The binder covered a patch on a DUF3168 domain-containing protein from a Cellulosimicrobium species, where a few strands lie beside helices and loops. It was a 78-residue helical minibinder that met this surface mainly with its second and third helices. Nothing was measured: all structures and effects on binding were computed.

Target sequence: MNVDDKVLVTRVIEVLADRCGWAWRPAGPAYTEADDVGLYYGPIGTTPNRAVGVTLYAADDGMAEGALSVRRVQLRFRGAPRDPSSPDELASRAFDALAGLSRVAGFAVVTPGPRGAPMGVDGNHRSARADSYQIIIDLPED

Starting binder: SNEFEGLSDEEMLEVFSELVKQAKSMSPEIQKHAQQYVDVFQSLAKLVRDSGGKDEDAIDGMAIILRLFARFLRKNRQ

The predicted pose of the binder on its target:
Amino acid sequence: MNVDDKVLVTRVIEVLADRCGWAWRPAGPAYTEADDVGLYYGPIGTTPNRAVGVTLYAADDGMAEGALSVRRVQLRFRGAPRDPSSPDELASRAFDALAGLSRVAGFAVVTPGPRGAPMGVDGNHRSARADSYQIIIDLPED
Amino acid sequence: SNEFEGLSDEEMLEVFSELVKQAKSMSPEIQKHAQQYVDVFQSLAKLVRDSGGKDEDAIDGMAIILRLFARFLRKNRQ
Repeated sequence: MNVDDKVLVTRVIEVLADRCGWAWRPAGPAYTEADDVGLYYGPIGTTPNRAVGVTLYAADDGMAEGALSVRRVQLRFRGAPRDPSSPDELASRAFDALAGLSRVAGFAVVTPGPRGAPMGVDGNHRSARADSYQIIIDLPED
Repeated sequence: SNEFEGLSDEEMLEVFSELVKQAKSMSPEIQKHAQQYVDVFQSLAKLVRDSGGKDEDAIDGMAIILRLFARFLRKNRQ
């Protein structure tokens, strides 16, 4: 199995879209406020209010000597205006979709990393939070 | 092909304890890498406990990690 960083991040996004019912339209049309939650590869755009961005931030290829191969992704959750609990609601749904996830799209297993990093409030009064996840890659046997 | 599939949570914890014991008899470098498998297994075990044993994906994940851990130890046995 080939490990491609873009494919891996896209697969995480697709799992979130499928299990959480969040919008994923990489080829358009652009999100509008009619979209409940919009998924982004990396940086979150302006719309919709509630959005989730997925970024790969570390890779450890321990394939030499049989050490564990790991990819680390960060999910950034932007909540509804003037609702500080909104990012936590999104993060809880993502946790239910990802924590312990096994044998999906070339992942061996997904485990939670540090969760709940505050990311401030933007000019539209939307609070944000970041959570990390570890994706374990299953290496083929000889 | 997963010899640990179908084990109960308690049976998997027993296997895990045996693999940790084996790792402790190996070089410090191997023990450092073994800690990665330990951390992942413990994270999955916590998910299973927090769900009251109902998190089927995490249970599958525990079995997968045991297979990977056992494979790692076999490849590094001297």

In each round, a script changed the parent sequence, meaning the best binder up to that point.

## Round 1: D9F/F16Q/R67K

D9 and F16, in the binder's first helix, had no lasting contact with the target, while R67 in the third formed a salt bridge with target D138. With D9F/F16Q/R67K applied, binding was presumably maintained, and the parent sequence stayed. None of the new residues held a contact, and binder K75 lost its bridge to target D142. These charge pairs seemed to contribute little.

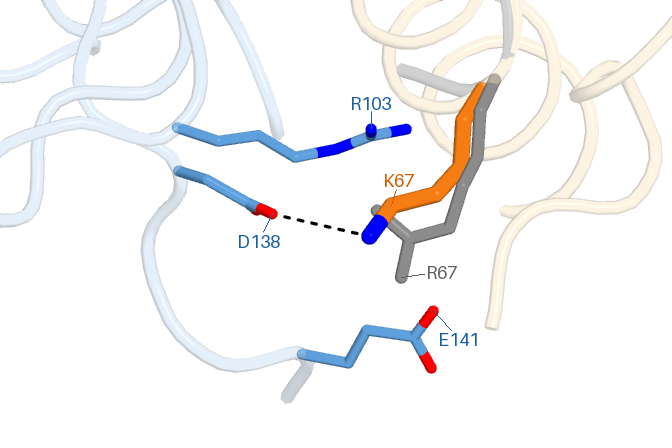
R67K near target R103, D138 and E141, with the old side chain in gray, the new one in orange and target residues in blue. These views use one predicted model apiece and draw its polar contacts as dashes; some don't hold up in repeat predictions, and the text doesn't count them.

## Round 2: D60Q/I65Y/R71K

In the binder's third helix, D60 grazed target S102, I65 rested on target V109, and R71 paired with target D138 and lay against E141. D60Q/I65Y/R71K was likely a major setback and was discarded. The model could no longer place the binder reliably. A tyrosine may have been too bulky for the space beside V109, though any of the changes could have contributed.

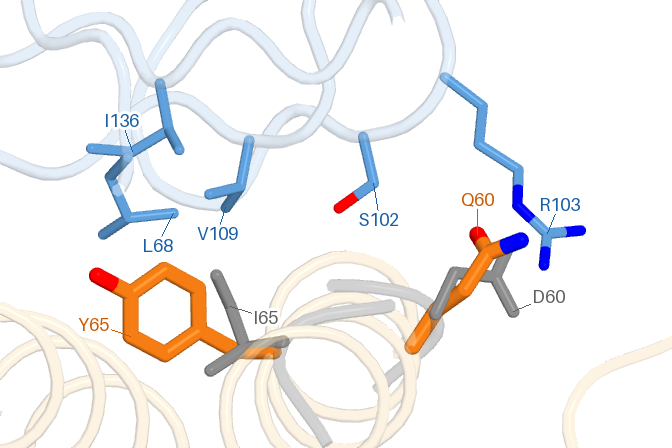
I65Y and D60Q with target L68, S102, R103, V109 and I136.

## Round 3: D57A/I65V

Binder D57 formed a salt bridge with target R19 and a backbone hydrogen bond to target S102, and I65 sat against target V109. For D57A/I65V, the model expected binding to fall, so the parent sequence stood. Alanine kept the backbone bond but lost the bridge, and the shorter valine hardly reached V109. Either loss could explain the drop.

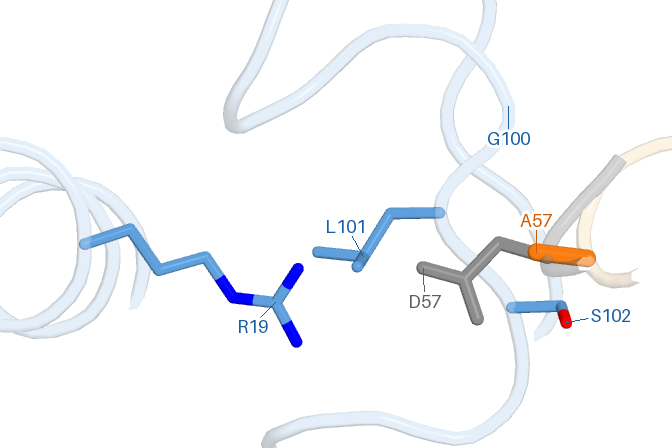
D57A with target R19, G100, L101 and S102.

## Round 4: L68N/F72Y

Binder L68 only brushed the target's L68, A108, I136 and D138, while binder F72 lay on target loop residues G66 and A67. With L68N/F72Y introduced, predicted affinity held about steady, and neither change was kept. N68 leaned on target L139, and Y72 retained G66. Binder R67, R71 and K75 lost their salt bridges, perhaps offset by new contacts such as binder L47 against target P112.

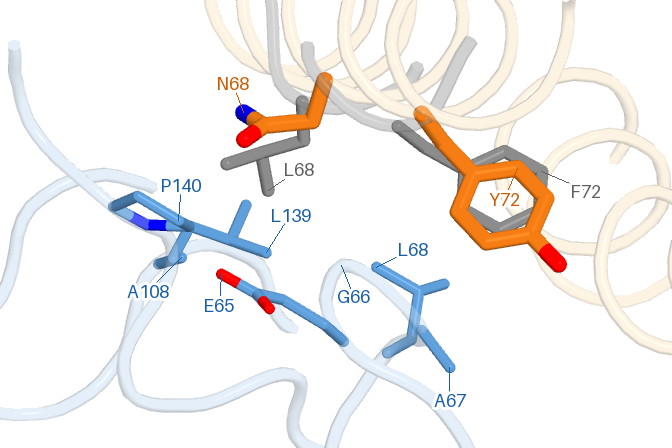
F72Y and L68N with target E65, G66, A67, L68 and L139.

## Round 5: V40L/L44I/N76K

In the binder's second helix, V40 touched target I136 and L44 covered target V109 and T111. Near the binder's end, N76 hydrogen-bonded to the backbone of target E65. Predicted binding after V40L/L44I/N76K was weaker, and the variant was dropped. L40 reached further, to target L68 and Q134, but I44 traded V109 for G100 and K76 lost the hydrogen bond. Binder H33, S43 and F72 also lost contacts, suggesting that the reshaped helix sat less well.

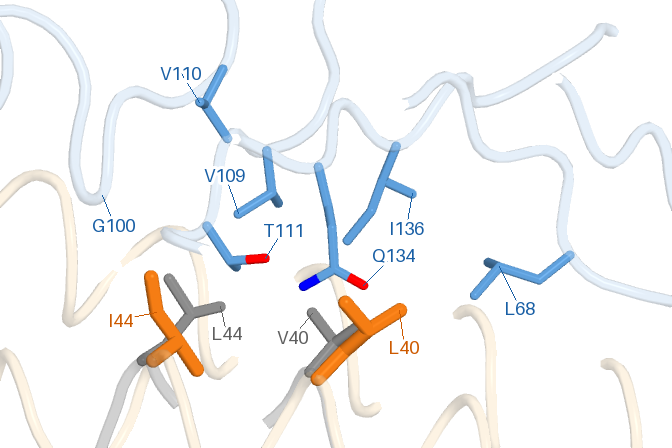
V40L and L44I with target L68, G100, V109, T111, Q134 and I136.

## Round 6: K75N

Binder K75, late in the third helix, paired with target D142. According to the prediction, the K75N variant bound much like the parent sequence, which was retained. Asparagine found no stable partner, and binder R67 and R71 let go of target D138, while binder I64 and R67 met target P140. Again, the salt bridges at this edge looked replaceable.

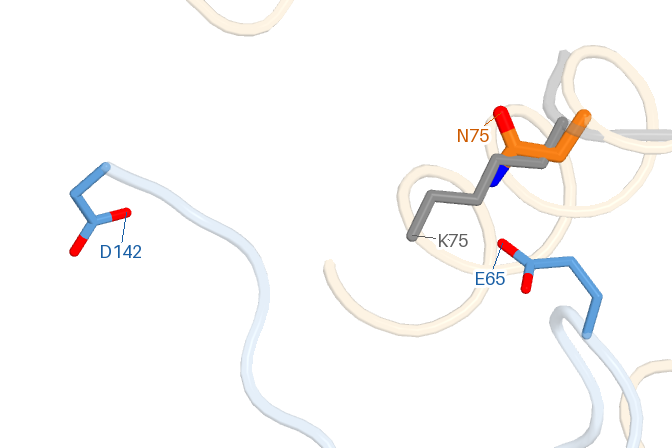
K75N with target E65 and D142.

## Round 7: H33Y/D57G/I65Y

Binder H33, in the second helix, touched target A67; D57 engaged target R19 and S102; and I65 contacted target V109. With H33Y/D57G/I65Y applied, binding was presumably much reduced, and the changes were rejected. No dependable complex emerged. I65Y was shared with round 2, which made it a suspect, but glycine at 57 could also have loosened the third helix.

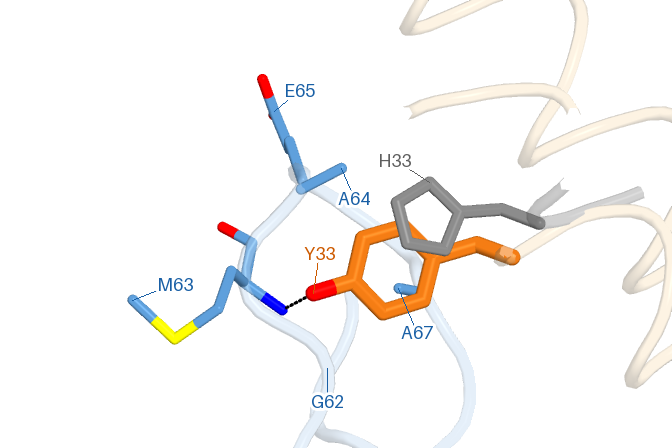
H33Y with target G62, M63, A64, E65 and A67.

## Round 8: V40T/I65K

Binder V40 and I65 made nonpolar contacts with target I136 and V109, respectively. V40T/I65K was likely a severe setback, leaving the parent sequence in place. The binder's position again became uncertain. Burying a lysine charge against V109 would be costly, although this round could not separate that from the effect of threonine.

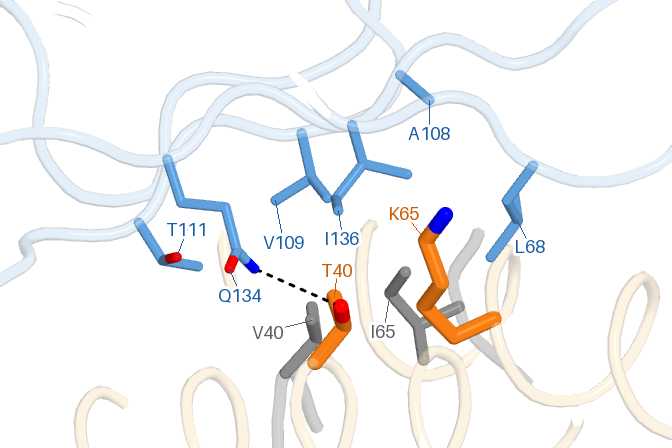
V40T and I65K with target L68, V109, T111, Q134 and I136.

## Round 9: L44N/R67M

Binder L44 lay across target V109 and T111, and R67 paired with target D138. For L44N/R67M, the model expected binding to fall, and the pair was set aside. N44 barely reached the strand, M67 held no contact, and binder R71 lost D138 too. Since those bridges had been lost before without penalty, poorer nonpolar packing at 44 was the likelier cause.

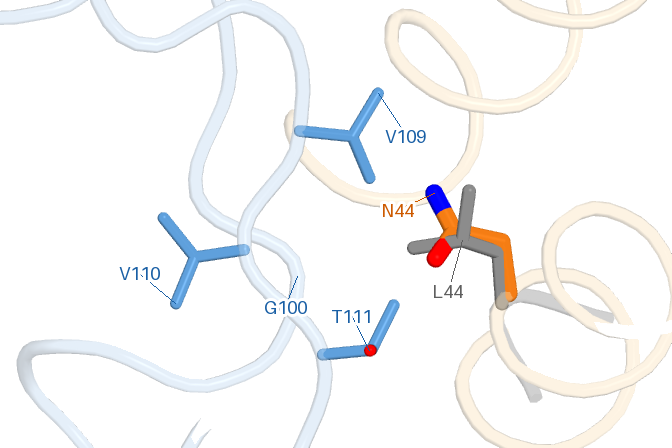
L44N with target G100, V109, V110 and T111.

## Round 10: A58R

Binder A58, early in the third helix, just skimmed target G100. With A58R introduced, the computed affinity fell, so alanine stayed. Arginine lay against G100 and hydrogen-bonded to the backbone of target A99, and binder D60 gained contact with target R103. These gains did not explain the loss; possibly such a close approach suited only a small residue.

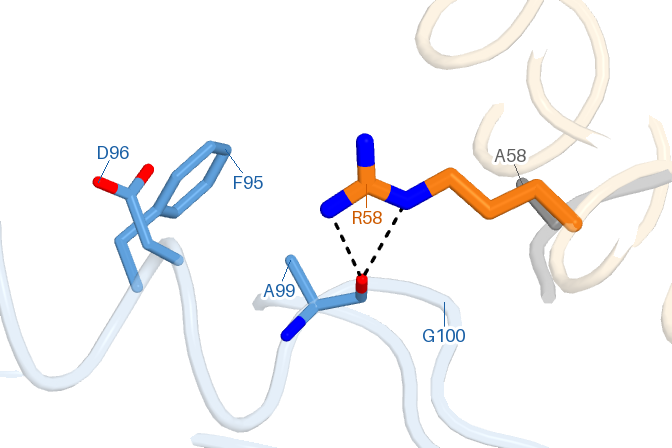
A58R with target F95, D96, A99 and G100.

## Round 11: Y37F

Binder Y37, in the second helix, hydrogen-bonded to the backbone of target G66 and rested on target L68. Predicted binding after Y37F was stronger, and this became the parent sequence. The ring now covered both A67 and L68 of the target, while binder H33 reached target G62 and binder K75 paired with target E65. Removing the hydroxyl probably let the ring settle against the loop, which was worth more than the hydrogen bond.

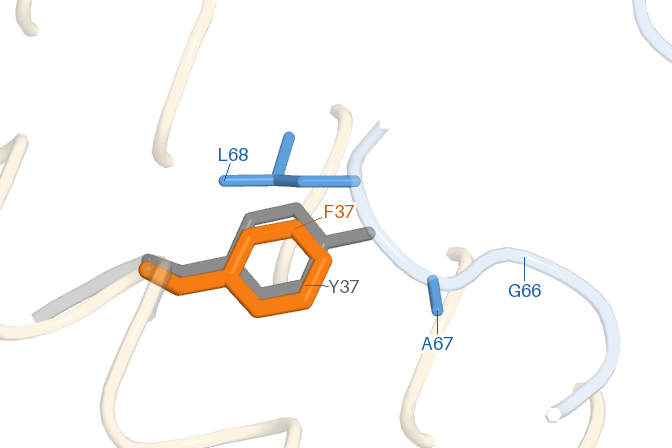
Y37F with target G66, A67 and L68.

## Round 12: L44F/A58L

Binder L44 contacted target V109 and T111, and A58 sat at the edge of target G100. According to the prediction, the L44F/A58L variant bound worse than the parent sequence, and it went no further. F44 kept leucine's partners, and both new side chains pressed on G100, but binder D60 lost a hydrogen bond to target S102. The added bulk may have propped the surfaces apart.

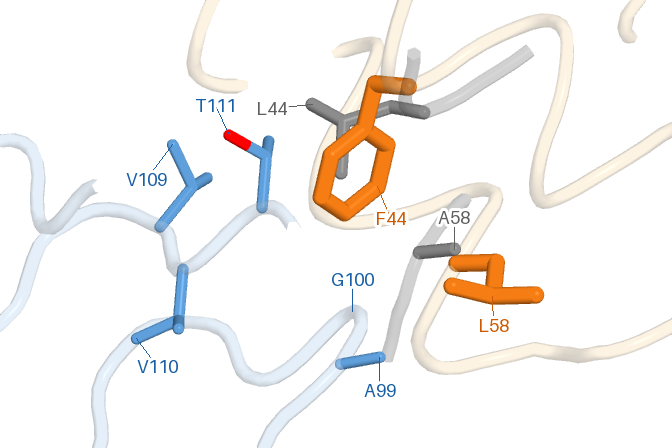
L44F and A58L with target A99, G100, V109, V110 and T111.

## Round 13: F37L

Binder F37 spanned target A67 and L68. With F37L applied, binding was presumably reduced, and phenylalanine was retained. Leucine touched only L68, binder H33 lost target A64 and A67, and binder K75 lost its bridge to target E65. Being nonpolar was apparently not enough here: the broad ring seemed to help seat the whole loop.

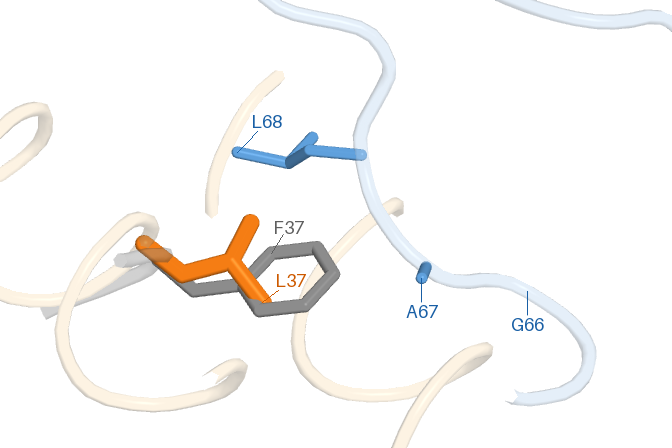
F37L with target G66, A67 and L68.

## Round 14: L44N/L68P

Binder L44 packed against target V109 and T111, while binder L68 lightly touched the target's G66, L68 and D138. L44N/L68P was likely a setback and was not carried forward. N44 only skimmed the strand, P68 hardly met target P140, and binder I65 shifted from target V109 to L68. Both the polar residue at 44 and a helix-distorting proline were plausible causes.

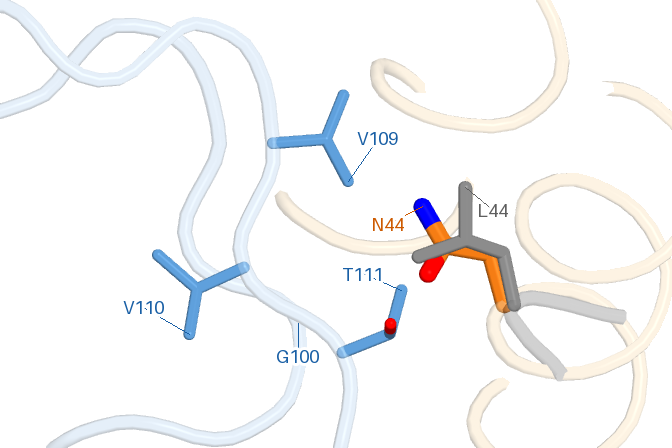
L44N with target G100, V109, V110 and T111.

## Round 15: L47E/F72E

Binder L47, in the second helix, rested on target F95 and A99, and F72 lay on target G66 and A67. For L47E/F72E, the model expected binding to fall sharply, so the parent sequence remained. It gave no trustworthy placement for the binder. Each change put a carboxylate where a nonpolar group had packed, and either could have been responsible.

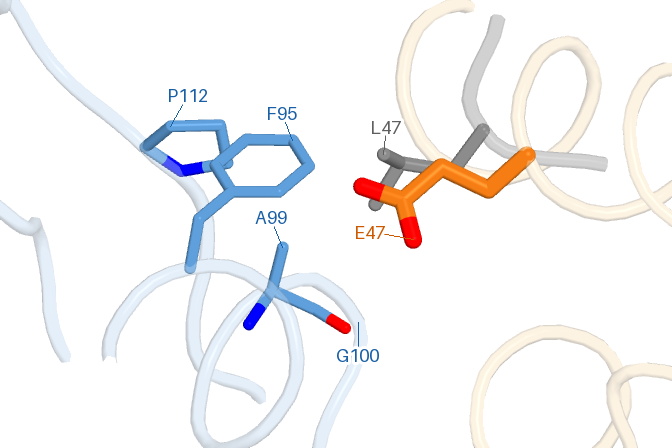
L47E with target F95, A99, G100 and P112.

## Round 16: L68R/K75L

Binder L68 was still only loosely engaged near target D138, and K75 both lay against and paired with target E65. With L68R/K75L introduced, predicted affinity rose, and both changes entered the parent sequence. R68 hydrogen-bonded to the backbone of target I137 and leaned on L139. L75 kept the packing against E65 without the charge, and binder R67 lost target D138. A long basic residue at 68 probably suited the target's acidic tail, though the leucine may have shared the credit.

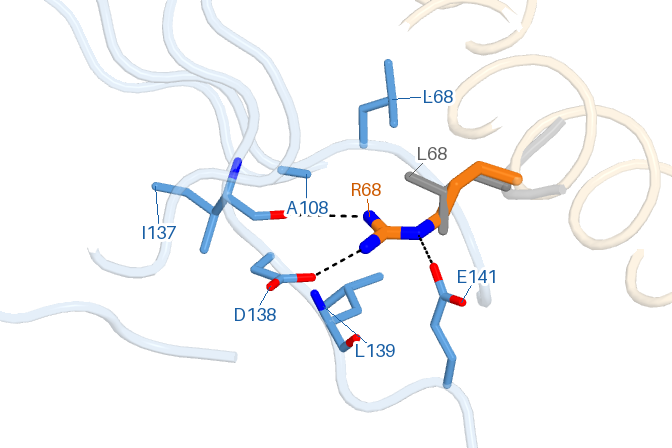
L68R with target L68, I137, D138, L139 and E141.

## Round 17: D9F/V40T/R68K

Binder D9 lay outside the interface, V40 touched target I136, and R68 engaged target I137 and L139. Modelled binding after D9F/V40T/R68K was stronger, making this the new parent sequence. F9 stayed clear of the target, T40 hydrogen-bonded to target Q134, and K68 lay along target L68 while forming salt bridges with D138 and E141. Either set of polar contacts could have helped. That V40T was accepted here also pointed to I65K as the problem in round 8.

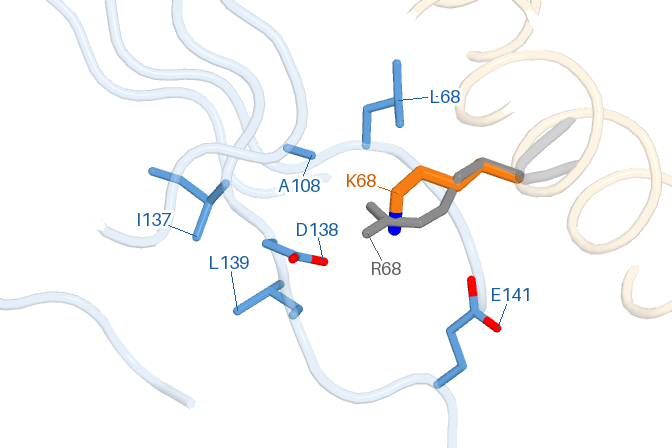
R68K with target L68, I137, D138, L139 and E141.

## Round 18: L44D

Binder L44 still covered target V109 and T111. According to the prediction, the L44D variant bound worse than the parent sequence, so leucine stayed. Aspartate made only glancing contact with target G100 and V109 to T111, although binder D60 gained a hydrogen bond to target S102. This lone change showed that the position mattered, probably because a short, charged side chain could not replace leucine's packing.

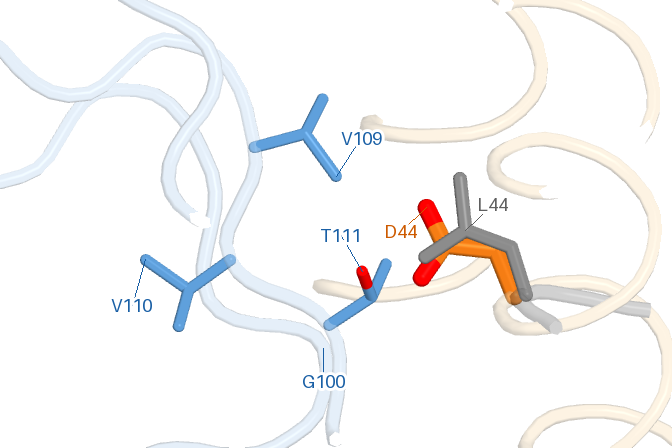
L44D with target G100, V109, V110 and T111.

## Round 19: E29V/H33D

Binder E29, in the second helix, had no persistent target contact, while H33 touched target G62, A64 and A67. With E29V/H33D applied, binding was presumably enhanced, and both changes were kept. V29 just brushed target M63. D33 nestled against target G62, M63 and A67 and hydrogen-bonded to the backbone of M63 and A64, while binder F72 also reached A64. Aspartate is well suited to accepting bonds from a loop's backbone amides, which was the likeliest explanation, though neither change was tried alone.

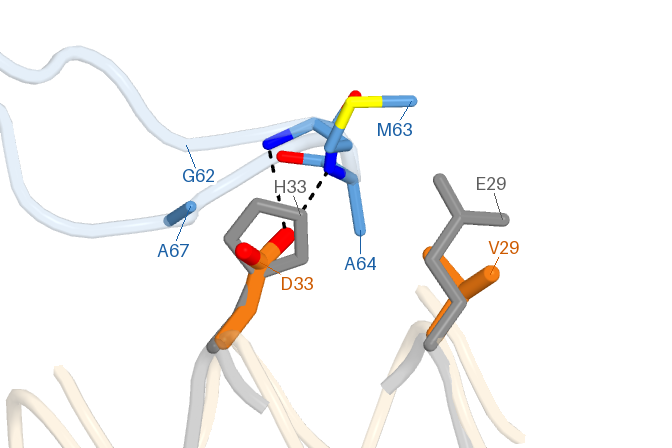
H33D and E29V with target G62, M63, A64 and A67.

## What the target wants

The best design came from round 19 and carried D9F/E29V/H33D/Y37F/V40T/L68K/K75L. It was predicted to bind far better than the starting binder, with a confidently modelled interface.

Final binder: SNEFEGLSFEEMLEVFSELVKQAKSMSPVIQKDAQQFVDTFQSLAKLVRDSGGKDEDAIDGMAIILRKFARFLRLNRQ

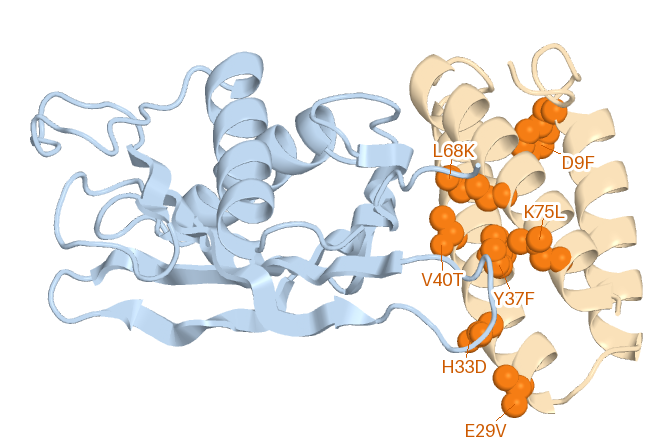
The final complex, with the target in pale blue, the binder in pale orange and the side chains that differ from the start as orange spheres.

The predictions favored a closely fitted aliphatic center: binder L44 and I65 against target V109, with L44 also on T111 and binder L47 on target F95, A99 and P112. Every variant that altered these binder positions fared worse, though only L44D was tested alone. Beside target G100, binder position 58 did best as a small alanine.

Along the target loop from G62 to L68, the predictions favored phenylalanine at binder position 37 over tyrosine or leucine, with an aromatic ring at 72. The best design also offered D33 to that loop's backbone, T40 to target Q134 and K68 to target D138 and E141, each gained alongside other changes. The salt bridges from binder R67, R71 and K75 appeared more negotiable.

The things to avoid, on these predictions, were charge or extra bulk in the nonpolar center, side chains too short to reach V109, and large residues facing G100.